A methionine on the last strand of the target, a DUF424 family protein from a Candidatus Bathyarchaeota archaeon, lies where two parts of an 89-residue minibinder meet. The binder's opening strand pairs with that target strand, while its second helix rests alongside.

Target sequence: MSKDFYMKEHAVGSTKIIGACDRELLGKTIRDETGLEVNVVERFYGGRLVDEEELLRSISDASSVNLIGNRVVKTVIEKGFGRMDNAKKIGGVMFMMIIRI

Starting binder: QYSFVFQFPVPPTNPKGFIKDFLKEIKELKKQFDEKFPKMDEEEIKKLKKKLKEKLSSQYKVIYEAYFKDKSKSGPSPEEVLKIILKLQ

The predicted pose of the binder on its target:
């Protein structure tokens, strides 16, 4: 499978936090028509380049999953980790955060 | 295991707007919580709220490190955000 996503794992105590984005978005700034900006910062999203299978394995036990990009959000929703109506958009790009307890 | 949808204002492009947007997200998170657990035992609800607050706090620490610490951009400290999180009823 193609490695379409960047993914970074963050640990705070026992809390596993995933930042993941579409490959093409890392390091970019997404801007809407009002001038709001989203920076897809390497420090949060810029880990390994992964395929869908590795992405889904990693998020299966995560405390939170933080996604930006139309492909990564669609993939995660299709596998049952969230709903499309829970995603937000900026500049035509979907993003979503899910917390599990 | 329970799942909740929440968005920190990840990127805070406006420091004054961050707290406003965060409070809006907290209100929506509370709504999700209340809808999932309308009849649960009060002590069990208290435990789940504690877990949620801990995870929100941990999440914001990562955001703060990525976007605000050692940067020219301003944003609330983890302590400021924690005070707001602890008021989640």
């Amino acid at each position: 499978m193609s490695k379409d996503f960047y993914m970074k794992e963050h640990a705070v105590g026992s809390t596993k936090i995933i930042g993941a984005c579409d490959r093409e978005l890392l390091g970019k700034t997404i801007r809407d028509e009002t001038g709001l900006e989203v920076n897809v910062v390497e420090r949060f999203y810029g880990g390994r380049l992964v395929d869908e299978e590795e992405l889904l394995r990693s998020i299966s036990d995560a405390s939170s999953v933080n996604l930006i990009g139309n492909r990564v959000v669609k993939t995660v929703i299709e596998k049952g980790f969230g709903r499309m109506d829970n995603a937000k958009k900026i500049g035509g790009v979907m993003f979503m955060m899910i917390i599990r307890i | 295991q329970y799942s909740f949808v929440f968005q920190f204002p990840v990127p805070p492009t406006n420091p004054k707007g961050f707290i406003k947007d965060f409070l809006k997200e907290i209100k929506e998170l509370k709504k999700q919580f209340d809808e999932k657990f309308p009849k649960m035992d009060e002590e069990e609800i208290k435990k789940l709220k504690k877990k949620l607050k801990e995870k929100l706090s941990s999440q914001y620490k990562v955001i703060y490190e990525a976007y605000f610490k050692d940067k020219s951009k301003s944003g609330p400290s983890p302590e400021e955000v924690l005070k707001i999180i602890l008021k989640l009823q």

All structures here are models, and the effects on binding are estimates drawn from them that no experiment has tested. Each step alters the reference, meaning the best design so far, and is compared with it.

## Step 1: V5Y

What does V5Y do on the binder's strand?

Prediction: Computed binding goes up. Valine packs against the target's N86, while tyrosine also reaches G82 and I98. The broad ring probably covers surface that the short side chain leaves open. Y5 joins the reference.

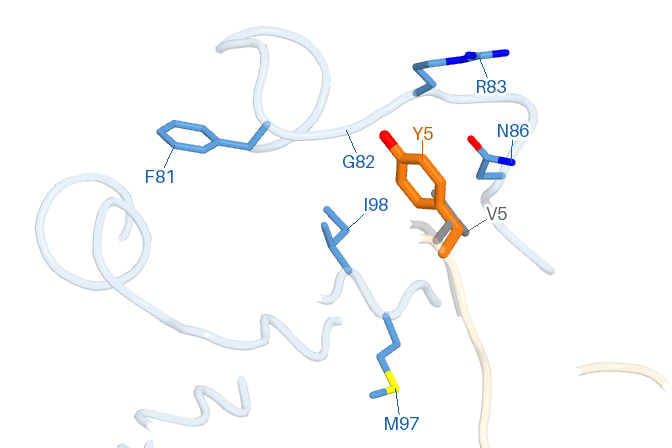
V5Y near target G82, N86 and I98, with the old side chain gray, the new one orange and target residues blue. These views use one predicted model apiece and draw its polar contacts as dashes; the discussion ignores those that don't recur across predictions.

## Step 2: Q1S

Does Q1S, at the tip of the binder chain, make a difference?

Prediction: Computed binding holds steady. Glutamine lies against the target's R100, whereas serine only grazes I101. That contact at the chain end seems to be worth little. The reference keeps Q1.

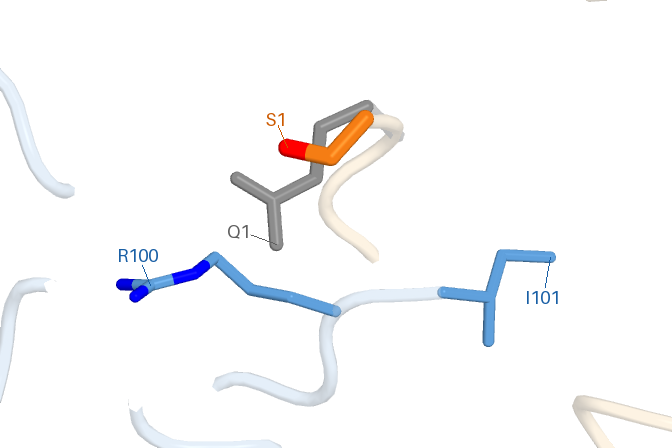
Q1S beside target R100 and I101.

## Step 3: F4L

How does the binder's strand respond to F4L?

Prediction: There is no real shift in predicted binding. Like phenylalanine, leucine forms a backbone hydrogen bond with the target's I99 and packs against I101. An aromatic ring appears unnecessary here, but the change is not adopted at this step.

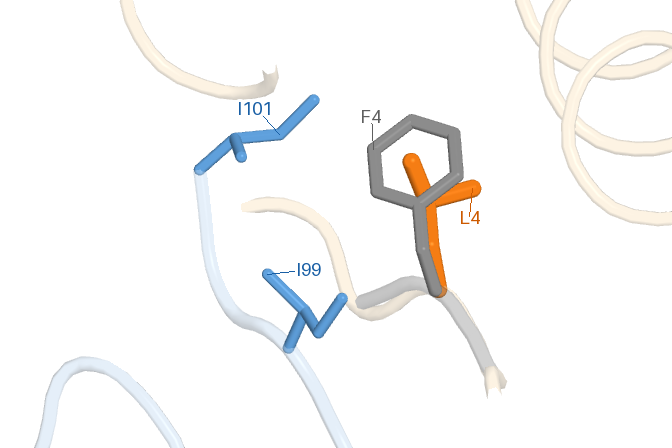
F4L beside target I99 and I101.

## Step 4: L48M and S58D

What follows from L48M and S58D, both in the binder's second helix?

Prediction: Computed binding stays about level. Methionine takes over leucine's contact with the target's I101. Aspartate sits against target V12 and T15 as serine does, adding a hydrogen bond to T15. That bond may only repay the cost of taking a charged group out of water. Neither change is kept.

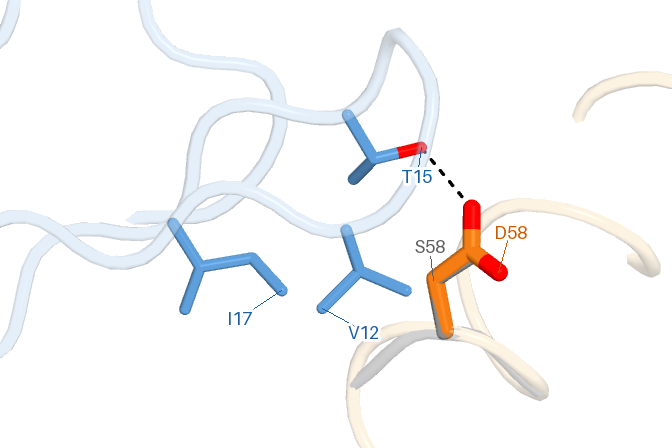
S58D near target V12, T15 and I17.

## Step 5: F4M and A66E

How does the binder fare with F4M in its strand and A66E in its second helix?

Prediction: Predicted binding is much weaker. Methionine preserves the contacts with target I99 and I101. Glutamate stays against target R43 and F44 and gains a salt bridge to R43, while binder I63 loses touch with F44. Crowding a charge against that aromatic ring could be costly, though the changes are not tested separately. Both are dropped.

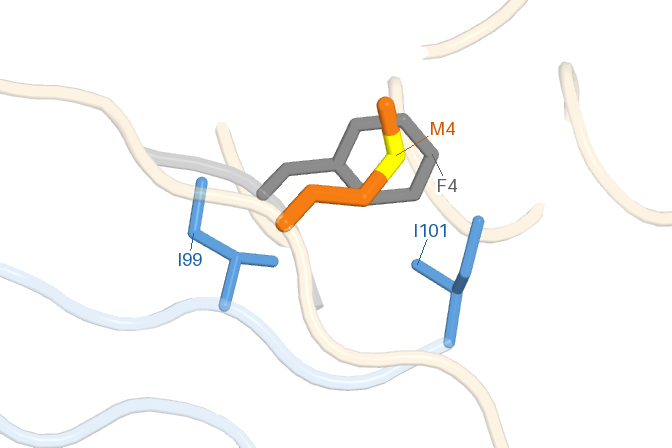
F4M beside target I99 and I101.

## Step 6: S3W, S58H and A66D

What happens with S3W in the strand, plus S58H and A66D in the second helix?

Prediction: Computed binding goes down. Where S3 hardly meets the target, tryptophan packs against F81, I98 and R100. Histidine adds hydrogen bonds to target T15 and the V12 backbone, and aspartate retains alanine's contacts with R43 and F44. The added contacts do not explain the decline, although an acid at binder position 66 echoes step 5. The reference stands.

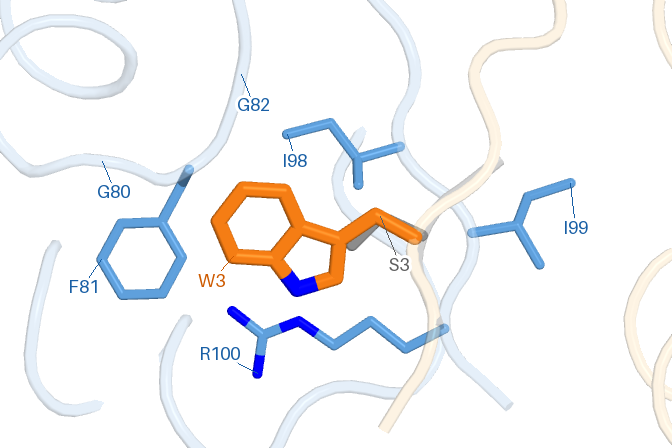
S3W among target F81, I98 and R100.

## Step 7: F6Y, I63L and A66Q

What comes of combining F6Y, just past the strand, with I63L and A66Q in the second helix?

Prediction: The trio gives weaker predicted binding. Tyrosine maintains the contacts with target M97 and I99, and leucine the one with F44. Glutamine adds contact with target H10 and a backbone hydrogen bond to R43. Elsewhere, binder E25 loses its salt bridge to target K88, and binder Q59 leaves M97. Those losses, or new polar groups on greasy surface, may be responsible. None of the changes is retained.

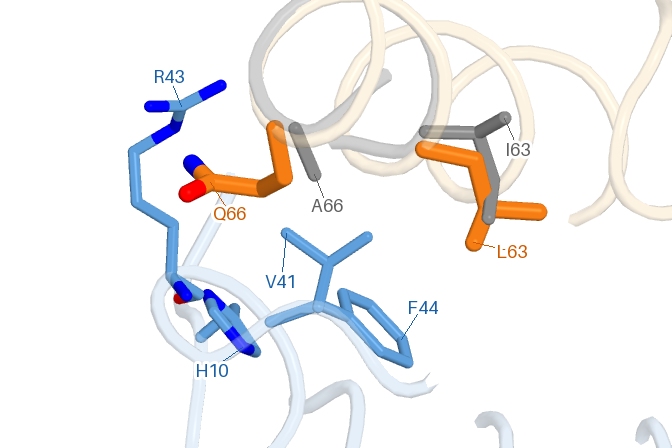
A66Q and I63L near target H10, R43 and F44.

## Step 8: F4V and V62E

Where do F4V in the strand and V62E in the second helix take the design?

Prediction: Down goes computed binding. The valine at position 4 keeps the backbone bond but packs against target I99 instead of I101. Binder V62 rests on target H10 and F44; glutamate stays there, adding a hydrogen bond to H10 and a salt bridge to R43. Burying its charge may cost more than those bonds return, though F4V could also contribute. The reference is unchanged.

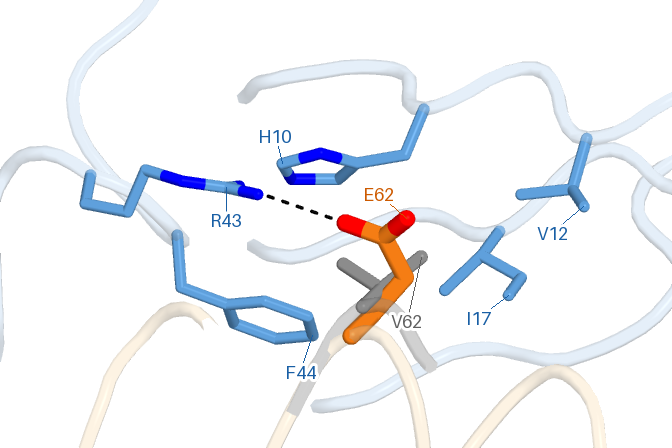
V62E among target H10, V12, R43 and F44.

## Step 9: F6R and E25Q

What is the effect of F6R together with E25Q, in the binder's first helix?

Prediction: Predicted binding is weaker. Arginine preserves the backbone hydrogen bond to target M97 but gives up phenylalanine's packing on M97 and I99. Neutral glutamine loses the salt bridge to target K88 and finds no lasting partner. Either loss could account for the result, and both changes are set aside.

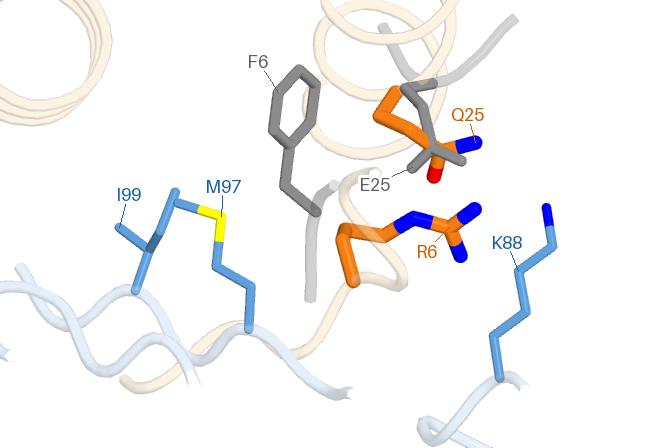
F6R and E25Q with target K88, M97 and I99.

## Step 10: S3E, Q7N and S58A

How do S3E in the strand, Q7N in the following loop and S58A in the second helix play out?

Prediction: Computed binding hardly moves. Glutamate gains a hydrogen bond to the target's G82 backbone and packs against I98. Asparagine trades glutamine's contact with target K88 for M97, still touching F95. Alanine sits on target V12 and T15, suggesting that serine's hydroxyl is dispensable. The reference stays as it is.

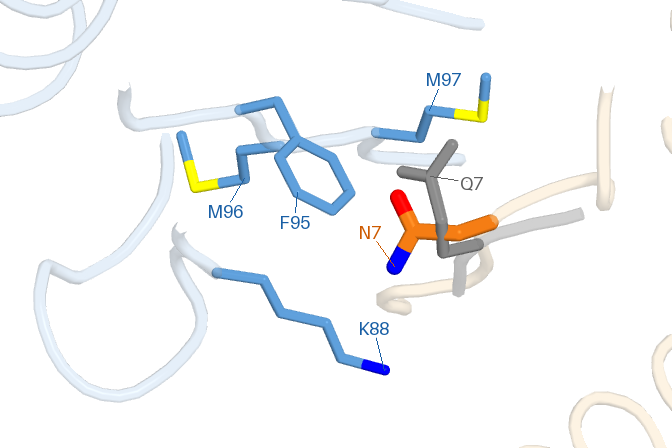
Q7N near target K88, F95 and M97.

## Step 11: Q7M and K51S

Do Q7M in the loop and K51S in the second helix alter the outlook?

Prediction: Predicted binding is much the same. Methionine adds target M97 to glutamine's contacts with K88 and F95, and serine still touches I101 as lysine does. Binder Q59 loses its packing on target I17 and M97, so gains and losses may cancel. Neither change goes forward.

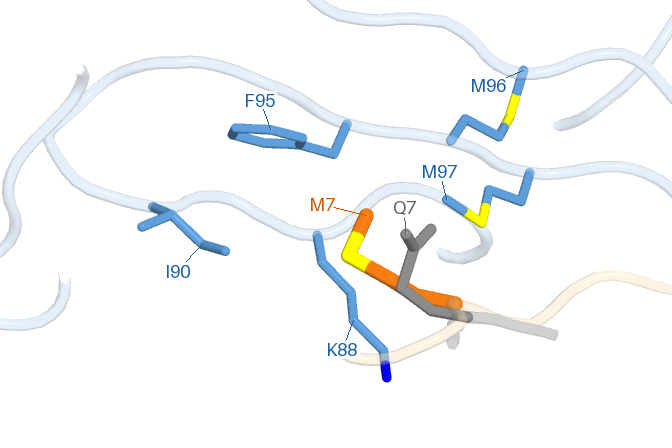
Q7M near target K88, F95 and M97.

## Step 12: K55I and A66V

What do K55I and A66V, both in the second helix, bring?

Prediction: Predicted binding is stronger. Lysine lies along target S63, I99 and I101 and hydrogen-bonds to the R100 backbone; isoleucine keeps only the S63 and I99 packing. Valine touches target R43 but, unlike alanine, not F44. The shrinking set of contacts does not explain the gain. Compact nonpolar side chains may be cheaper to bury here, but neither change can be credited alone. Both enter the reference.

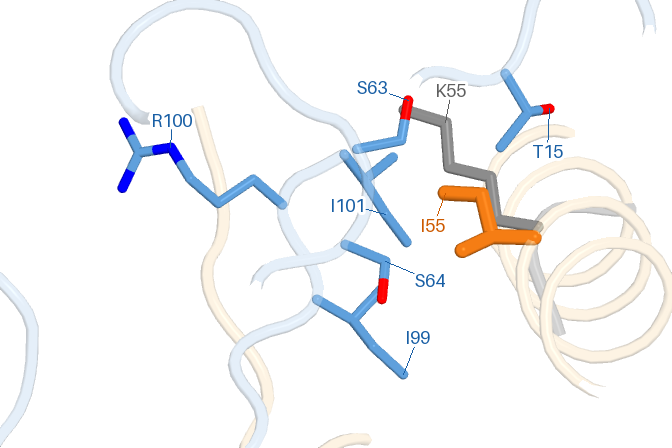
K55I near target S63, I99, R100 and I101.

## Step 13: S3P and L56D

What results from S3P in the strand and L56D in the second helix?

Prediction: Computed binding falls sharply, and the complex cannot be placed reliably, so the new contacts are unknown. In the reference, S3 only skims the target and L56 packs against target I99. Proline lacks the backbone NH used in strand pairing, and aspartate puts a charge in a greasy spot; either could upset the interface. Both are discarded.

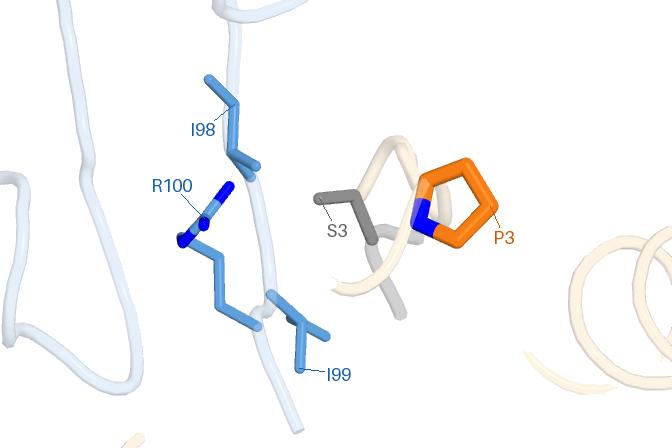
S3P near target I98, I99 and R100, with the variant laid onto the earlier design's pose.

## Step 14: F8Y, V10A and E65R

How does the design take F8Y and V10A in the loop, with E65R in the second helix?

Prediction: Far weaker binding is predicted. Tyrosine scarcely reaches target M97, on which phenylalanine packs, and alanine loses valine's contact with target V38. Arginine keeps the backbone hydrogen bond to target R43 but brings a like charge near it. Looser loop packing and repulsion are both plausible causes. The reference remains.

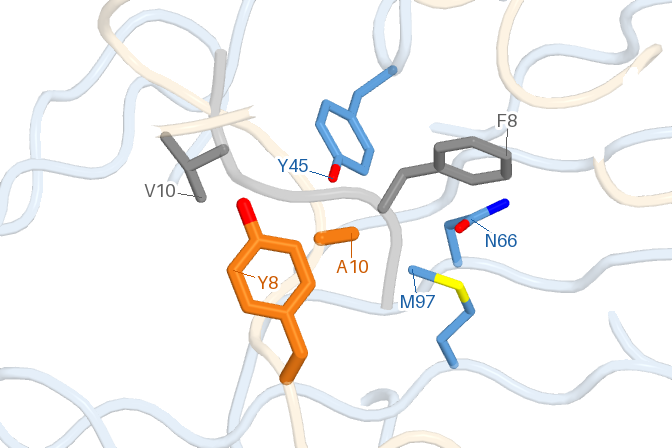
V10A and F8Y near target Y45, N66 and M97, with the old binder laid onto the new pose.

## Step 15: F8W and E65Q

And what about F8W in the loop with E65Q in the second helix?

Prediction: Computed binding goes down. Tryptophan still packs against target M97, and glutamine retains the backbone bond to R43, so the contacts offer no clear reason. As in step 14, a larger ring at position 8 comes with loss of the acid at 65, and either might matter. Neither change is taken up.

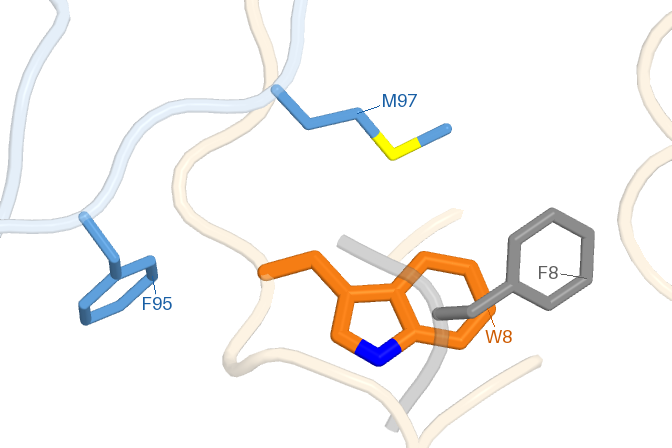
F8W near target F95 and M97, with the old binder laid onto the new pose.

## Step 16: F6Y and E25K

What does F6Y do when paired with E25K in the first helix?

Prediction: Predicted binding is weaker. Tyrosine holds the backbone bond to target M97 but here loses the packing on M97 and I99. Lysine cannot replace glutamate's salt bridge to the positive target K88. Steps 7 and 9 also replace F6 and lose this bridge, so the two effects cannot be separated. The reference keeps F6 and E25.

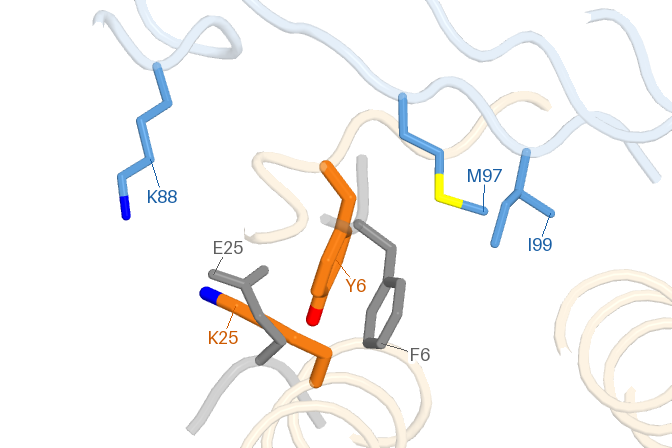
F6Y and E25K with target K88, M97 and I99.

## Step 17: S3T, F4L and V10L

What is the outcome of S3T and F4L in the strand, with V10L in the loop?

Prediction: Computed binding goes up. Threonine, like serine, only brushes the target. L4 keeps the backbone bond to target I99 but no longer packs on I101. L10 reaches target F95 as well as V38, and binder Y5 gains a hydrogen bond to the target's R83 backbone, although F6 loses its bond to M97. Fuller loop packing is a plausible cause, since F4L alone is neutral in step 3, but V10L is never isolated. All three changes are kept.

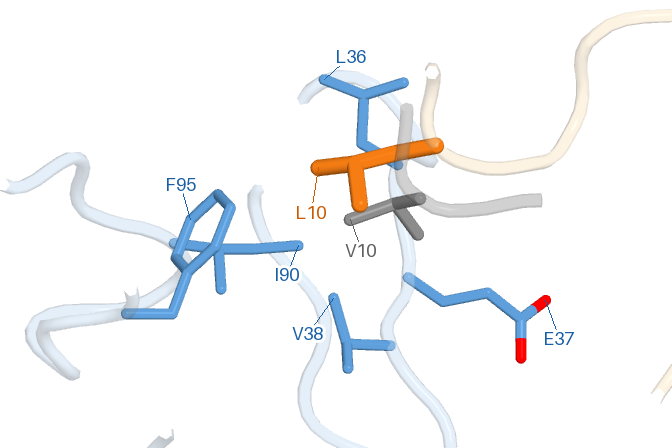
V10L near target V38, I90 and F95.

## What the target wants

The best design carries S3T, F4L, V5Y, V10L, K55I and A66V. Its modeled interface is confident, and its predicted binding is much stronger than the starting binder's.

Final binder: QYTLYFQFPLPPTNPKGFIKDFLKEIKELKKQFDEKFPKMDEEEIKKLKKKLKEILSSQYKVIYEVYFKDKSKSGPSPEEVLKIILKLQ

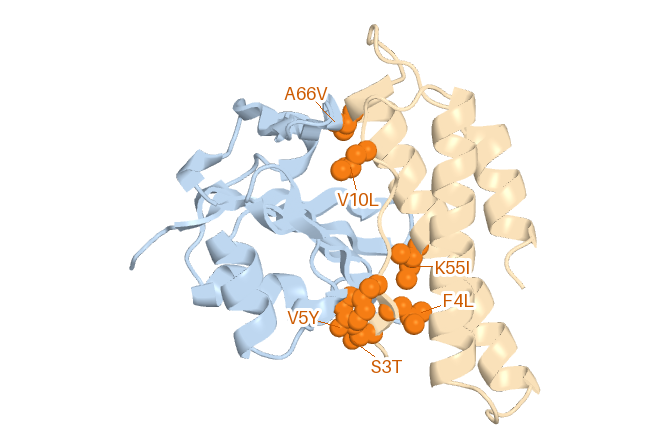
The whole final complex, with the target pale blue, the binder pale orange and side chains that differ from the start as orange spheres.

The predictions favor a binder strand whose positions 2 and 4 pair by their backbones with target I101 and I99. Tyrosine at binder position 5, covering target G82, N86 and I98, is the one gain traced to a single change. Beyond it, the favored design has phenylalanines at 6 and 8 against target M97, and leucine at 10 against V38 and F95.

Along the second helix, the models favor nonpolar side chains at binder positions 52, 55 and 56 around target I99, and compact ones at 62 and 66 near H10, F44 and R43. Polar anchors persist too: binder Q59 bonds with target S64 and N66, binder Y67 and K73 with N39, and binder E25 with K88. Binder positions 1, 7, 48, 51 and 58 seem more forgiving.

The changes to avoid are all inferred from combinations: acids at binder positions 56, 62 or 66, glutamine at 66, proline at 3, alanine at 10, replacing F6 or F8, and removing the negative charge at 25 or 65. On this target, an extra hydrogen bond or salt bridge is no guarantee of stronger predicted binding.